Tuning a nanobody against a bacterial N-acetylmuramoyl-L-alanine amidase

Target amidase: MIMRTITLIIIHCSATPEGRRLDFETCRRDHIRHRGFTDIGYHFYITRDGEIHRGRPLEKVGAHCKNHNRHSIGICYEGGLSEDCTPADTRTLMQKGSMLALLRELRLLFPKALIVGHHDLNPVKPCPCFDAVKEYRF

Starting nanobody: QLQLVESGGGLVQAGGSLRLSCTASGSVVWWGWFRQGPGKEREFVAYINGSSGSTYYADSVKGRFTISRDNAKNTLYLQMNSLKSEDTAVYYCAAHYERNGILRFVWGKGTRVTVSS

Computed backbone of the complex, before any changes:
Amino acid sequence: MIMRTITLIIIHCSATPEGRRLDFETCRRDHIRHRGFTDIGYHFYITRDGEIHRGRPLEKVGAHCKNHNRHSIGICYEGGLSEDCTPADTRTLMQKGSMLALLRELRLLFPKALIVGHHDLNPVKPCPCFDAVKEYRF
Amino acid sequence: QLQLVESGGGLVQAGGSLRLSCTASGSVVWWGWFRQGPGKEREFVAYINGSSGSTYYADSVKGRFTISRDNAKNTLYLQMNSLKSEDTAVYYCAAHYERNGILRFVWGKGTRVTVSS
């Protein structure tokens, strides 16, 4: 199977506060309408109740991390801000479970890929508001 | 909606063994075990891919616990050996199942395990 070479799995948050929902369809619509993308920029979106929604197919290049889209998979969880809109690890237990299961399966598909947070590639951003490198050392 | 029913909890002495079961009402993609000790948040224990059998364990249980499945019975197991008082918790089965291209996450009701010293 001929596919993109994947060297990174990049974790994002939607940068939404705990009291506000951003469901998959709204996220996708915002990316299309306001960012001019052809589809949601992520490959997976994980809602606060732990649902995993498929975004772009894995063979398609994402739009989630400047200079790193061509060789990566983008995963976004809904959240990342506390109620007062400051960066915080707002992952629900369901999101933590979903993220772990998804990352384990993606590492089987892409055994050379490193799992990092958006912040690890763009240090001015707090996203994903937790230390993904430390959390997902497989 | 997928239903998960746990069984096998009980009282066991430290160093002992116990086997938990979880029966699902339908097909699962991934499933596993979480636990919640007294006064603690629920934490991950182990998971298994429902098709491939690929497994993963929390560091605190590696070498002592074994997750397995019986696809014919649609049942997940957790074999717990060398139990410690720290393993005292309510154990929850959890699963992802697919509906309309979306993987949904669900919990079982839990089964209580008490490890006495």

The target site joins a helical face, running from L93 to L108, to a strand running from G50 to R54. Both mix hydrophobic residues with polar and charged ones. All structures and binding outcomes here come from prediction, and none has been measured.

Each chain is numbered sequentially, without an antibody numbering scheme. Edits are always in the binder, and each mutant is compared with the parent sequence, the best design so far.

1. What does Y56K do to the starting nanobody? Result: predicted binding is much weaker. Binder Y56 lies against target L100, R104 and F138, whereas the mutant cannot be placed reliably. Lysine probably covers this patch poorly while bringing a positive charge near the target arginine.

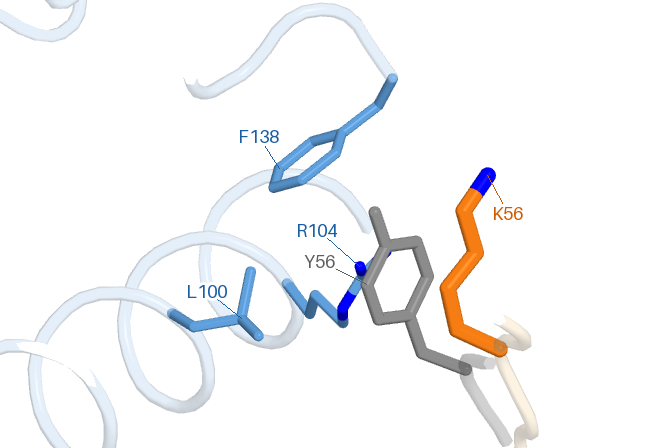
Y56K, with the old side chain gray, the new one orange, and target L100, R104 and F138 blue. Dashes in these pictures mark polar contacts in a single prediction; a bond that most other predictions lack is treated as absent in the text.

2. How does S54N+L103I fare? Result: predicted binding is improved, and this becomes the parent sequence. Binder position 54 still only grazes target L108. Like the leucine before it, binder I103 rests on target I52 and shares a backbone hydrogen bond with it. Binder Y47 and N49 lose packing against target R104 and E105, respectively. These contacts do not explain the gain, and neither edit can take sole credit.

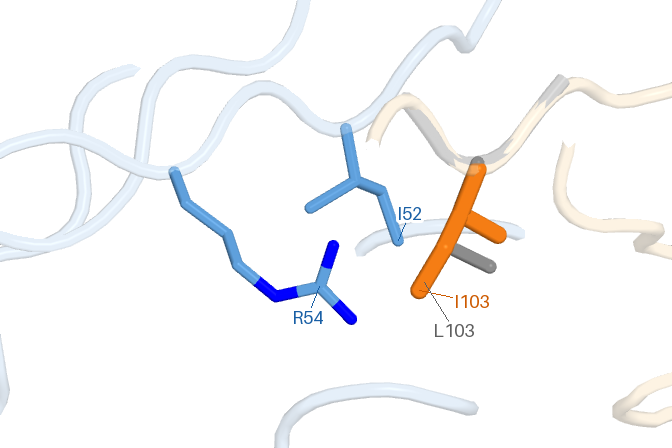
L103I beside target I52 and R54.

3. What follows from shortening a polar side chain with N49S? Result: the edit is expected to enhance affinity and is carried forward. Serine keeps the hydrogen bond to target E105. Binder Y47 regains target R104, T55 makes a backbone hydrogen bond to that arginine, and Y56 reaches target F138. The smaller residue may let its neighbours settle closer.

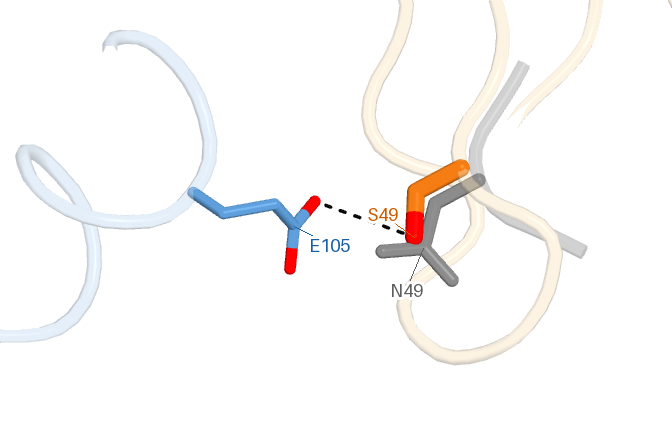
N49S beside target E105.

4. What happens with G50S+N54I+Y56I? Result: predicted binding is stronger, and all three edits join the parent sequence. Binder position 50 has no lasting target contact before or after. Binder I54 stays against target L108 but gives up asparagine's hydrogen bond to target R104, while I56 keeps target L100 and R104 and loses F138. Binder W30 shifts from target I52 and L102 to R104, which binder Y47 leaves. Isoleucines plausibly suit this leucine-rich helix, though the edits are not tested separately.

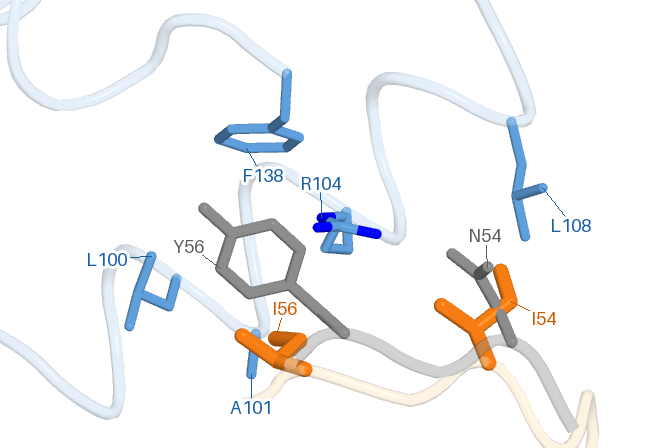
Y56I and N54I with target L100, A101, R104, L108 and F138.

5. How does exchanging rings through H96F affect the design? Result: predicted binding is sharply reduced. Binder H96 touches and hydrogen-bonds to target S98, but the mutant yields no dependable complex. Phenylalanine lacks the ring nitrogens for that bond, which may account for the loss.

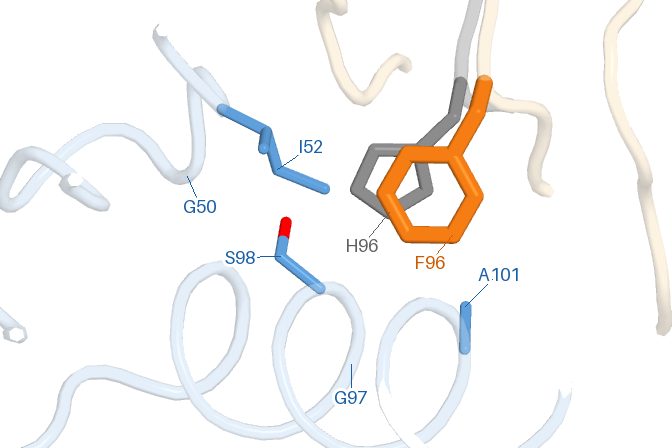
H96F among target G50, I52, G97, S98 and A101.

6. What comes of T55S+E98P+I103V? Result: a large drop in affinity is expected. Proline removes binder E98's salt bridge to target R54, and binder G101 loses its backbone hydrogen bond to the same arginine. Binder V103 preserves the contacts with target I52, and position 55 loses only a glancing touch on target R104. Releasing R54 is the likeliest cause.

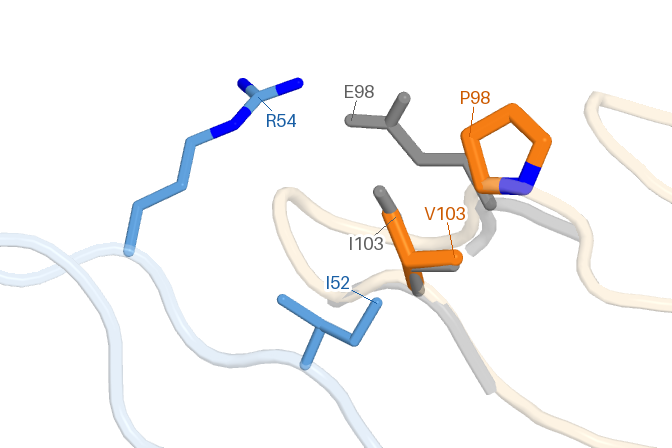
I103V and E98P near target I52 and R54.

7. What if I56Y+I103L restores two starting residues? Result: predicted binding is far weaker. Binder position 56 still meets target L100 and R104, and position 103 still pairs with target I52. However, binder W30 returns to target I52 and L102, losing its contact with R104 and its hydrogen bond to E105. The cost may therefore be indirect.

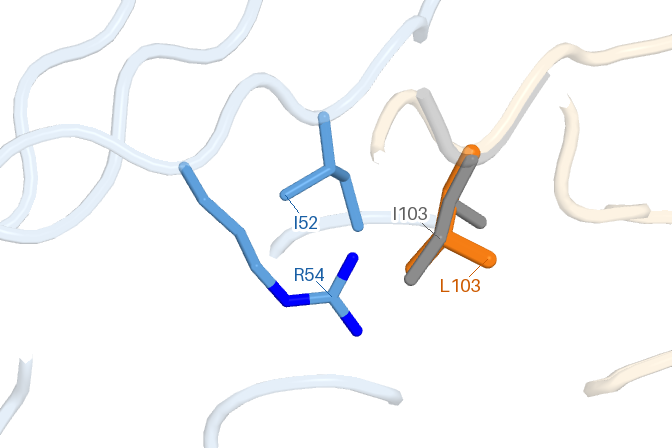
I103L next to target I52 and R54.

8. Where does E98Y+I102E+F105H lead? Result: the edits are expected to reduce affinity greatly, and no binding arrangement is predicted with confidence. In the parent sequence, E98 pairs with target R54, I102 covers target E51 and H53, and F105 contacts target G50 and M94. A lost salt bridge, an acid beside E51 and a more polar ring against methionine could each contribute.

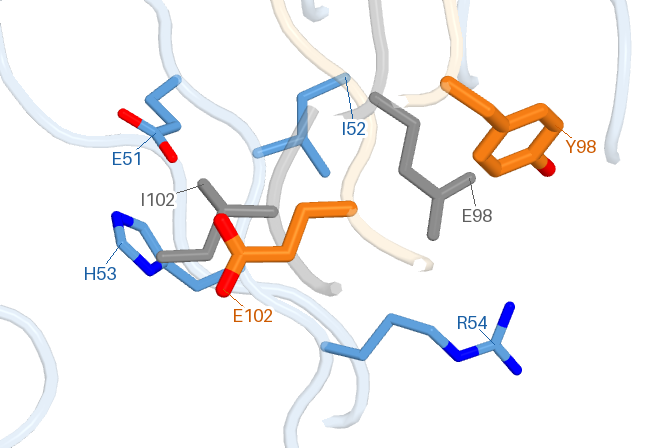
I102E and E98Y along target E51, I52, H53 and R54.

9. How does H96S+I103L+R104Y compare? Result: predicted binding is much reduced, and the nanobody's placement becomes uncertain. Tyrosine cannot reproduce binder R104's salt bridge to target E51, and serine may be too short to replace histidine against target S98. With the residue facing target I52 also changed, the blame cannot be divided.

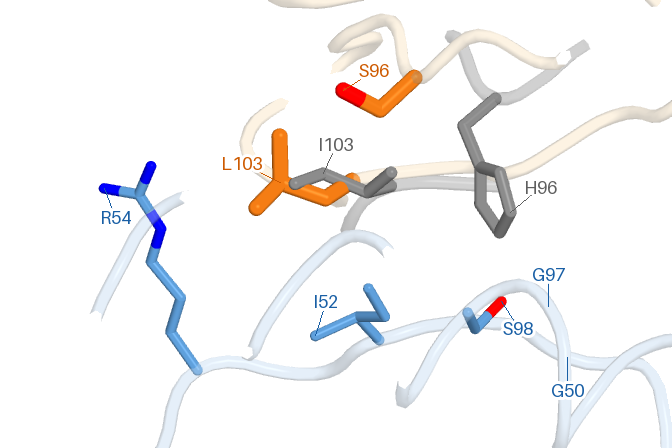
I103L and H96S with target G50, I52, R54, G97 and S98.

10. What is the effect of G101D+I103L? Result: predicted binding is weaker. Both positions keep their backbone hydrogen bonds, to target R54 and I52 respectively. Binder H96 gains a bond to the backbone of target G50, while binder W107 loses target L93. That lost hydrophobic contact may matter, and the new aspartate forms no salt bridge to offset it.

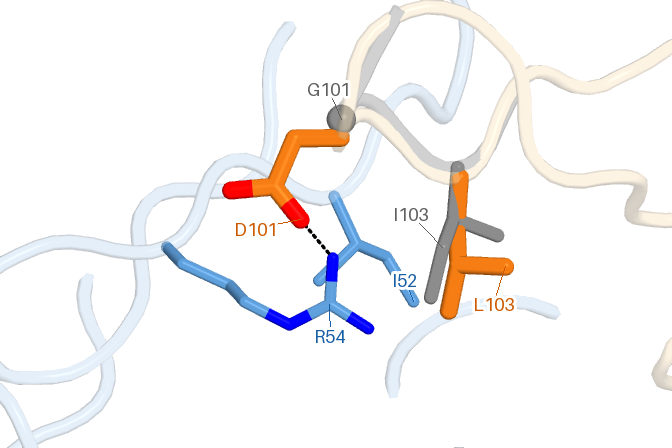
I103L and G101D beside target I52 and R54.

11. What does E98Y+I102V bring? Result: expected affinity falls steeply. Binder V102 still sits against target E51 and H53. Binder Y98 hydrogen-bonds to target R54, but the salt bridge and binder G101's backbone bond to that arginine disappear. A neutral hydrogen bond appears to be a poor substitute for the charge pair.

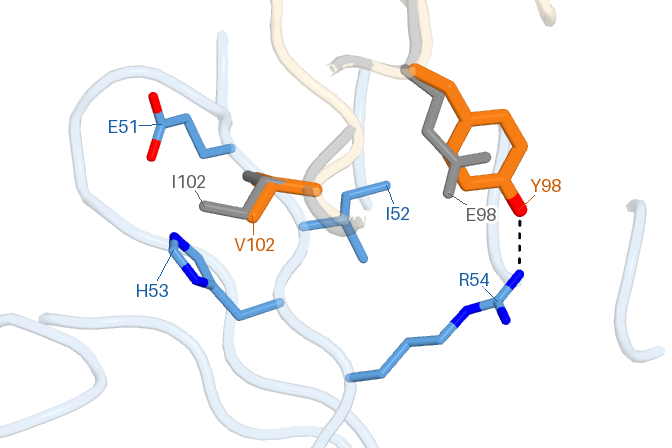
I102V and E98Y with target E51, I52, H53 and R54.

12. How does I56Q+H96Y turn out? Result: predicted binding is far weaker, with no trustworthy model of the complex. Glutamine puts a polar group where isoleucine met target L100 and R104. Tyrosine can form hydrogen bonds, but may be too long for histidine's place beside target S98. Either edit could be responsible.

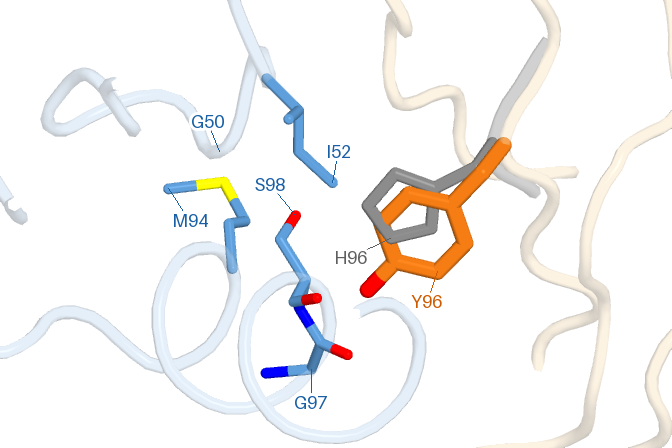
H96Y among target G50, I52, M94, G97 and S98.

13. What about I56Y+I102V? Result: this pair is expected to reduce affinity. Binder position 56 retains target L100 and R104, and position 102 retains target E51 and H53, so the contacts offer no explanation. Mutant 11 shares I102V and falls further, suggesting that E98Y costs more than I56Y.

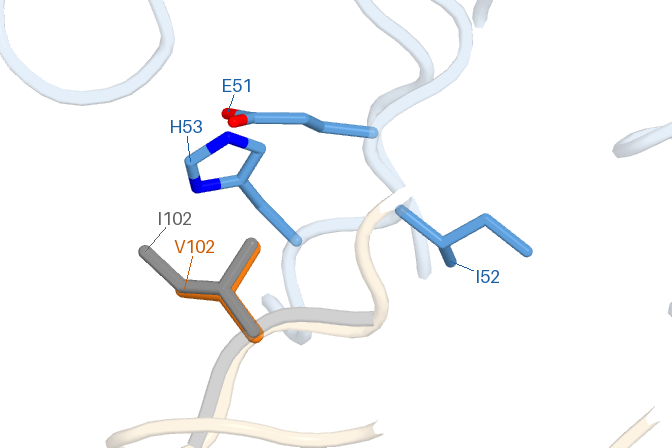
I102V against target E51, I52 and H53.

14. What do the two tryptophans of G101W+F105W do? Result: predicted binding is essentially unchanged, so the parent sequence stays. Binder W101 keeps the backbone bond to target R54. Binder W105 retains target G50 and M94, adds G97, and hydrogen-bonds to S98 and the M94 backbone. Meanwhile, binder Y47 loses target A101 and binder W107 loses target L93, so gains and losses may cancel.

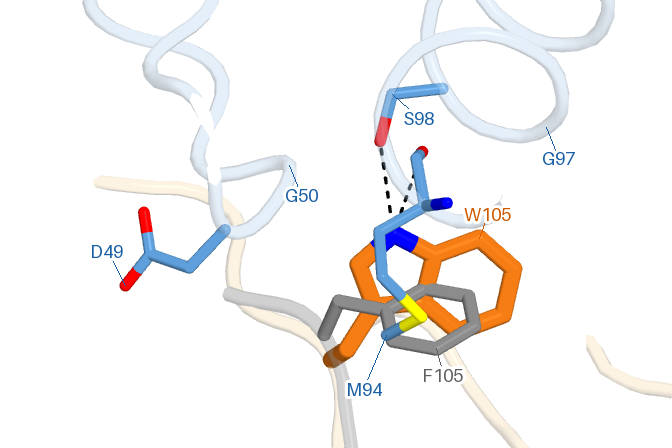
F105W with target D49, G50, M94, G97 and S98.

15. How does the design respond to I56Y+G101D? Result: predicted binding is reduced. Binder D101 maintains the backbone bond to target R54, but Y56 holds only target L100, which binder Y47 now also touches. Binder W30 leaves target R104 for I52 and L102. Poorer coverage of that arginine may contribute.

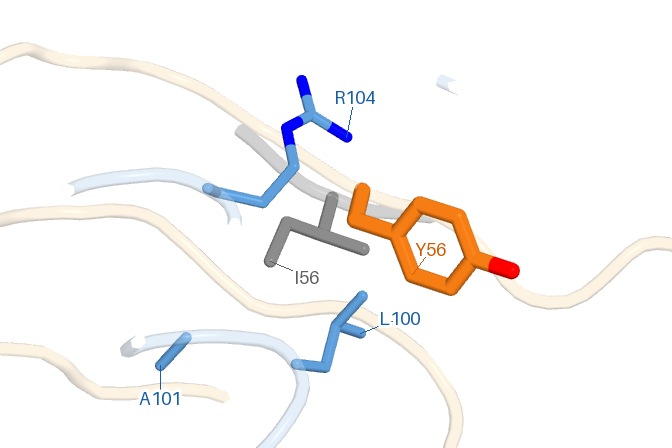
I56Y near target L100, A101 and R104.

16. What results from I54S+I56Y+E98L? Result: much lower affinity is predicted. Binder L98 cannot form the salt bridge to target R54, and binder G101's bond to it also goes. Binder S54 merely brushes target L108. Binder Y56 keeps isoleucine's partners, while W30 again trades target R104 for I52 and L102. Losses on both strand and helix probably add up.

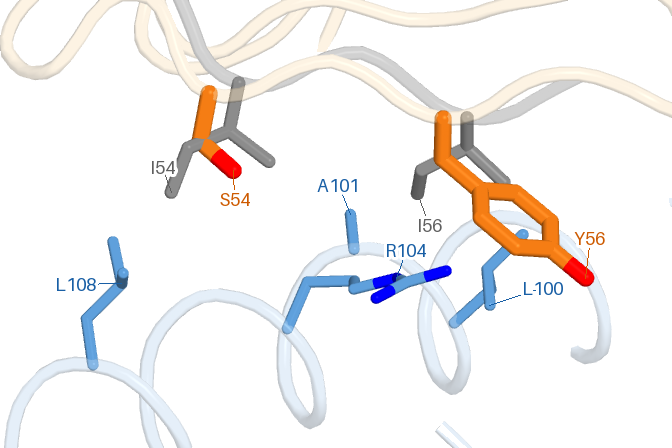
I56Y and I54S with target L100, A101, R104 and L108.

The best design overall is mutant 4, whose predicted binding is much stronger than that of the starting nanobody. Altogether it carries N49S+G50S+S54I+Y56I+L103I.

Final nanobody: QLQLVESGGGLVQAGGSLRLSCTASGSVVWWGWFRQGPGKEREFVAYISSSSGITIYADSVKGRFTISRDNAKNTLYLQMNSLKSEDTAVYYCAAHYERNGIIRFVWGKGTRVTVSS

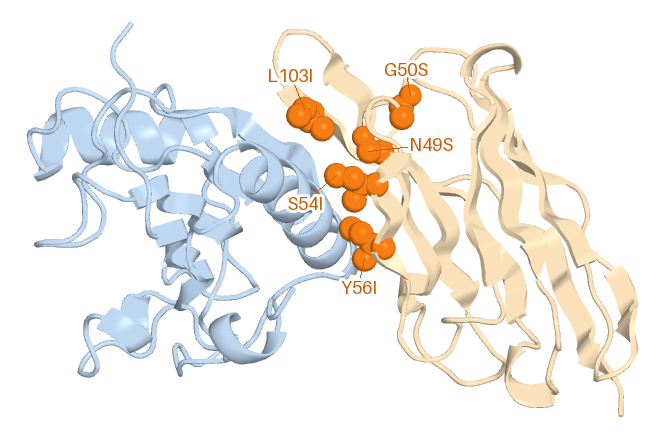
The final complex, with the target pale blue, the binder pale orange and the side chains that differ from the start as orange spheres.

Along the target strand, the predictions favor complementary charges: binder E98 facing target R54, and binder R104 facing target E51. They also favor isoleucines at binder 102, over target E51 and H53, and at 103, against target I52. Binder position 101 bonds through its backbone with every side chain tried.

Along the helix, they favor a small hydrogen-bonding serine at binder 49 for target E105, and histidine at 96 for target S98. Isoleucines at binder 54 and 56 cover target L108 and L100, although all the isoleucine preferences rest on combined edits. Binder aromatics W30, F34, Y47, F105 and W107 supply much of the remaining contact.

The predictions argue against removing either salt bridge, placing lysine at binder 56, or putting a larger ring at 96. Added bulk that gains contacts locally need not improve predicted binding if other contacts are lost.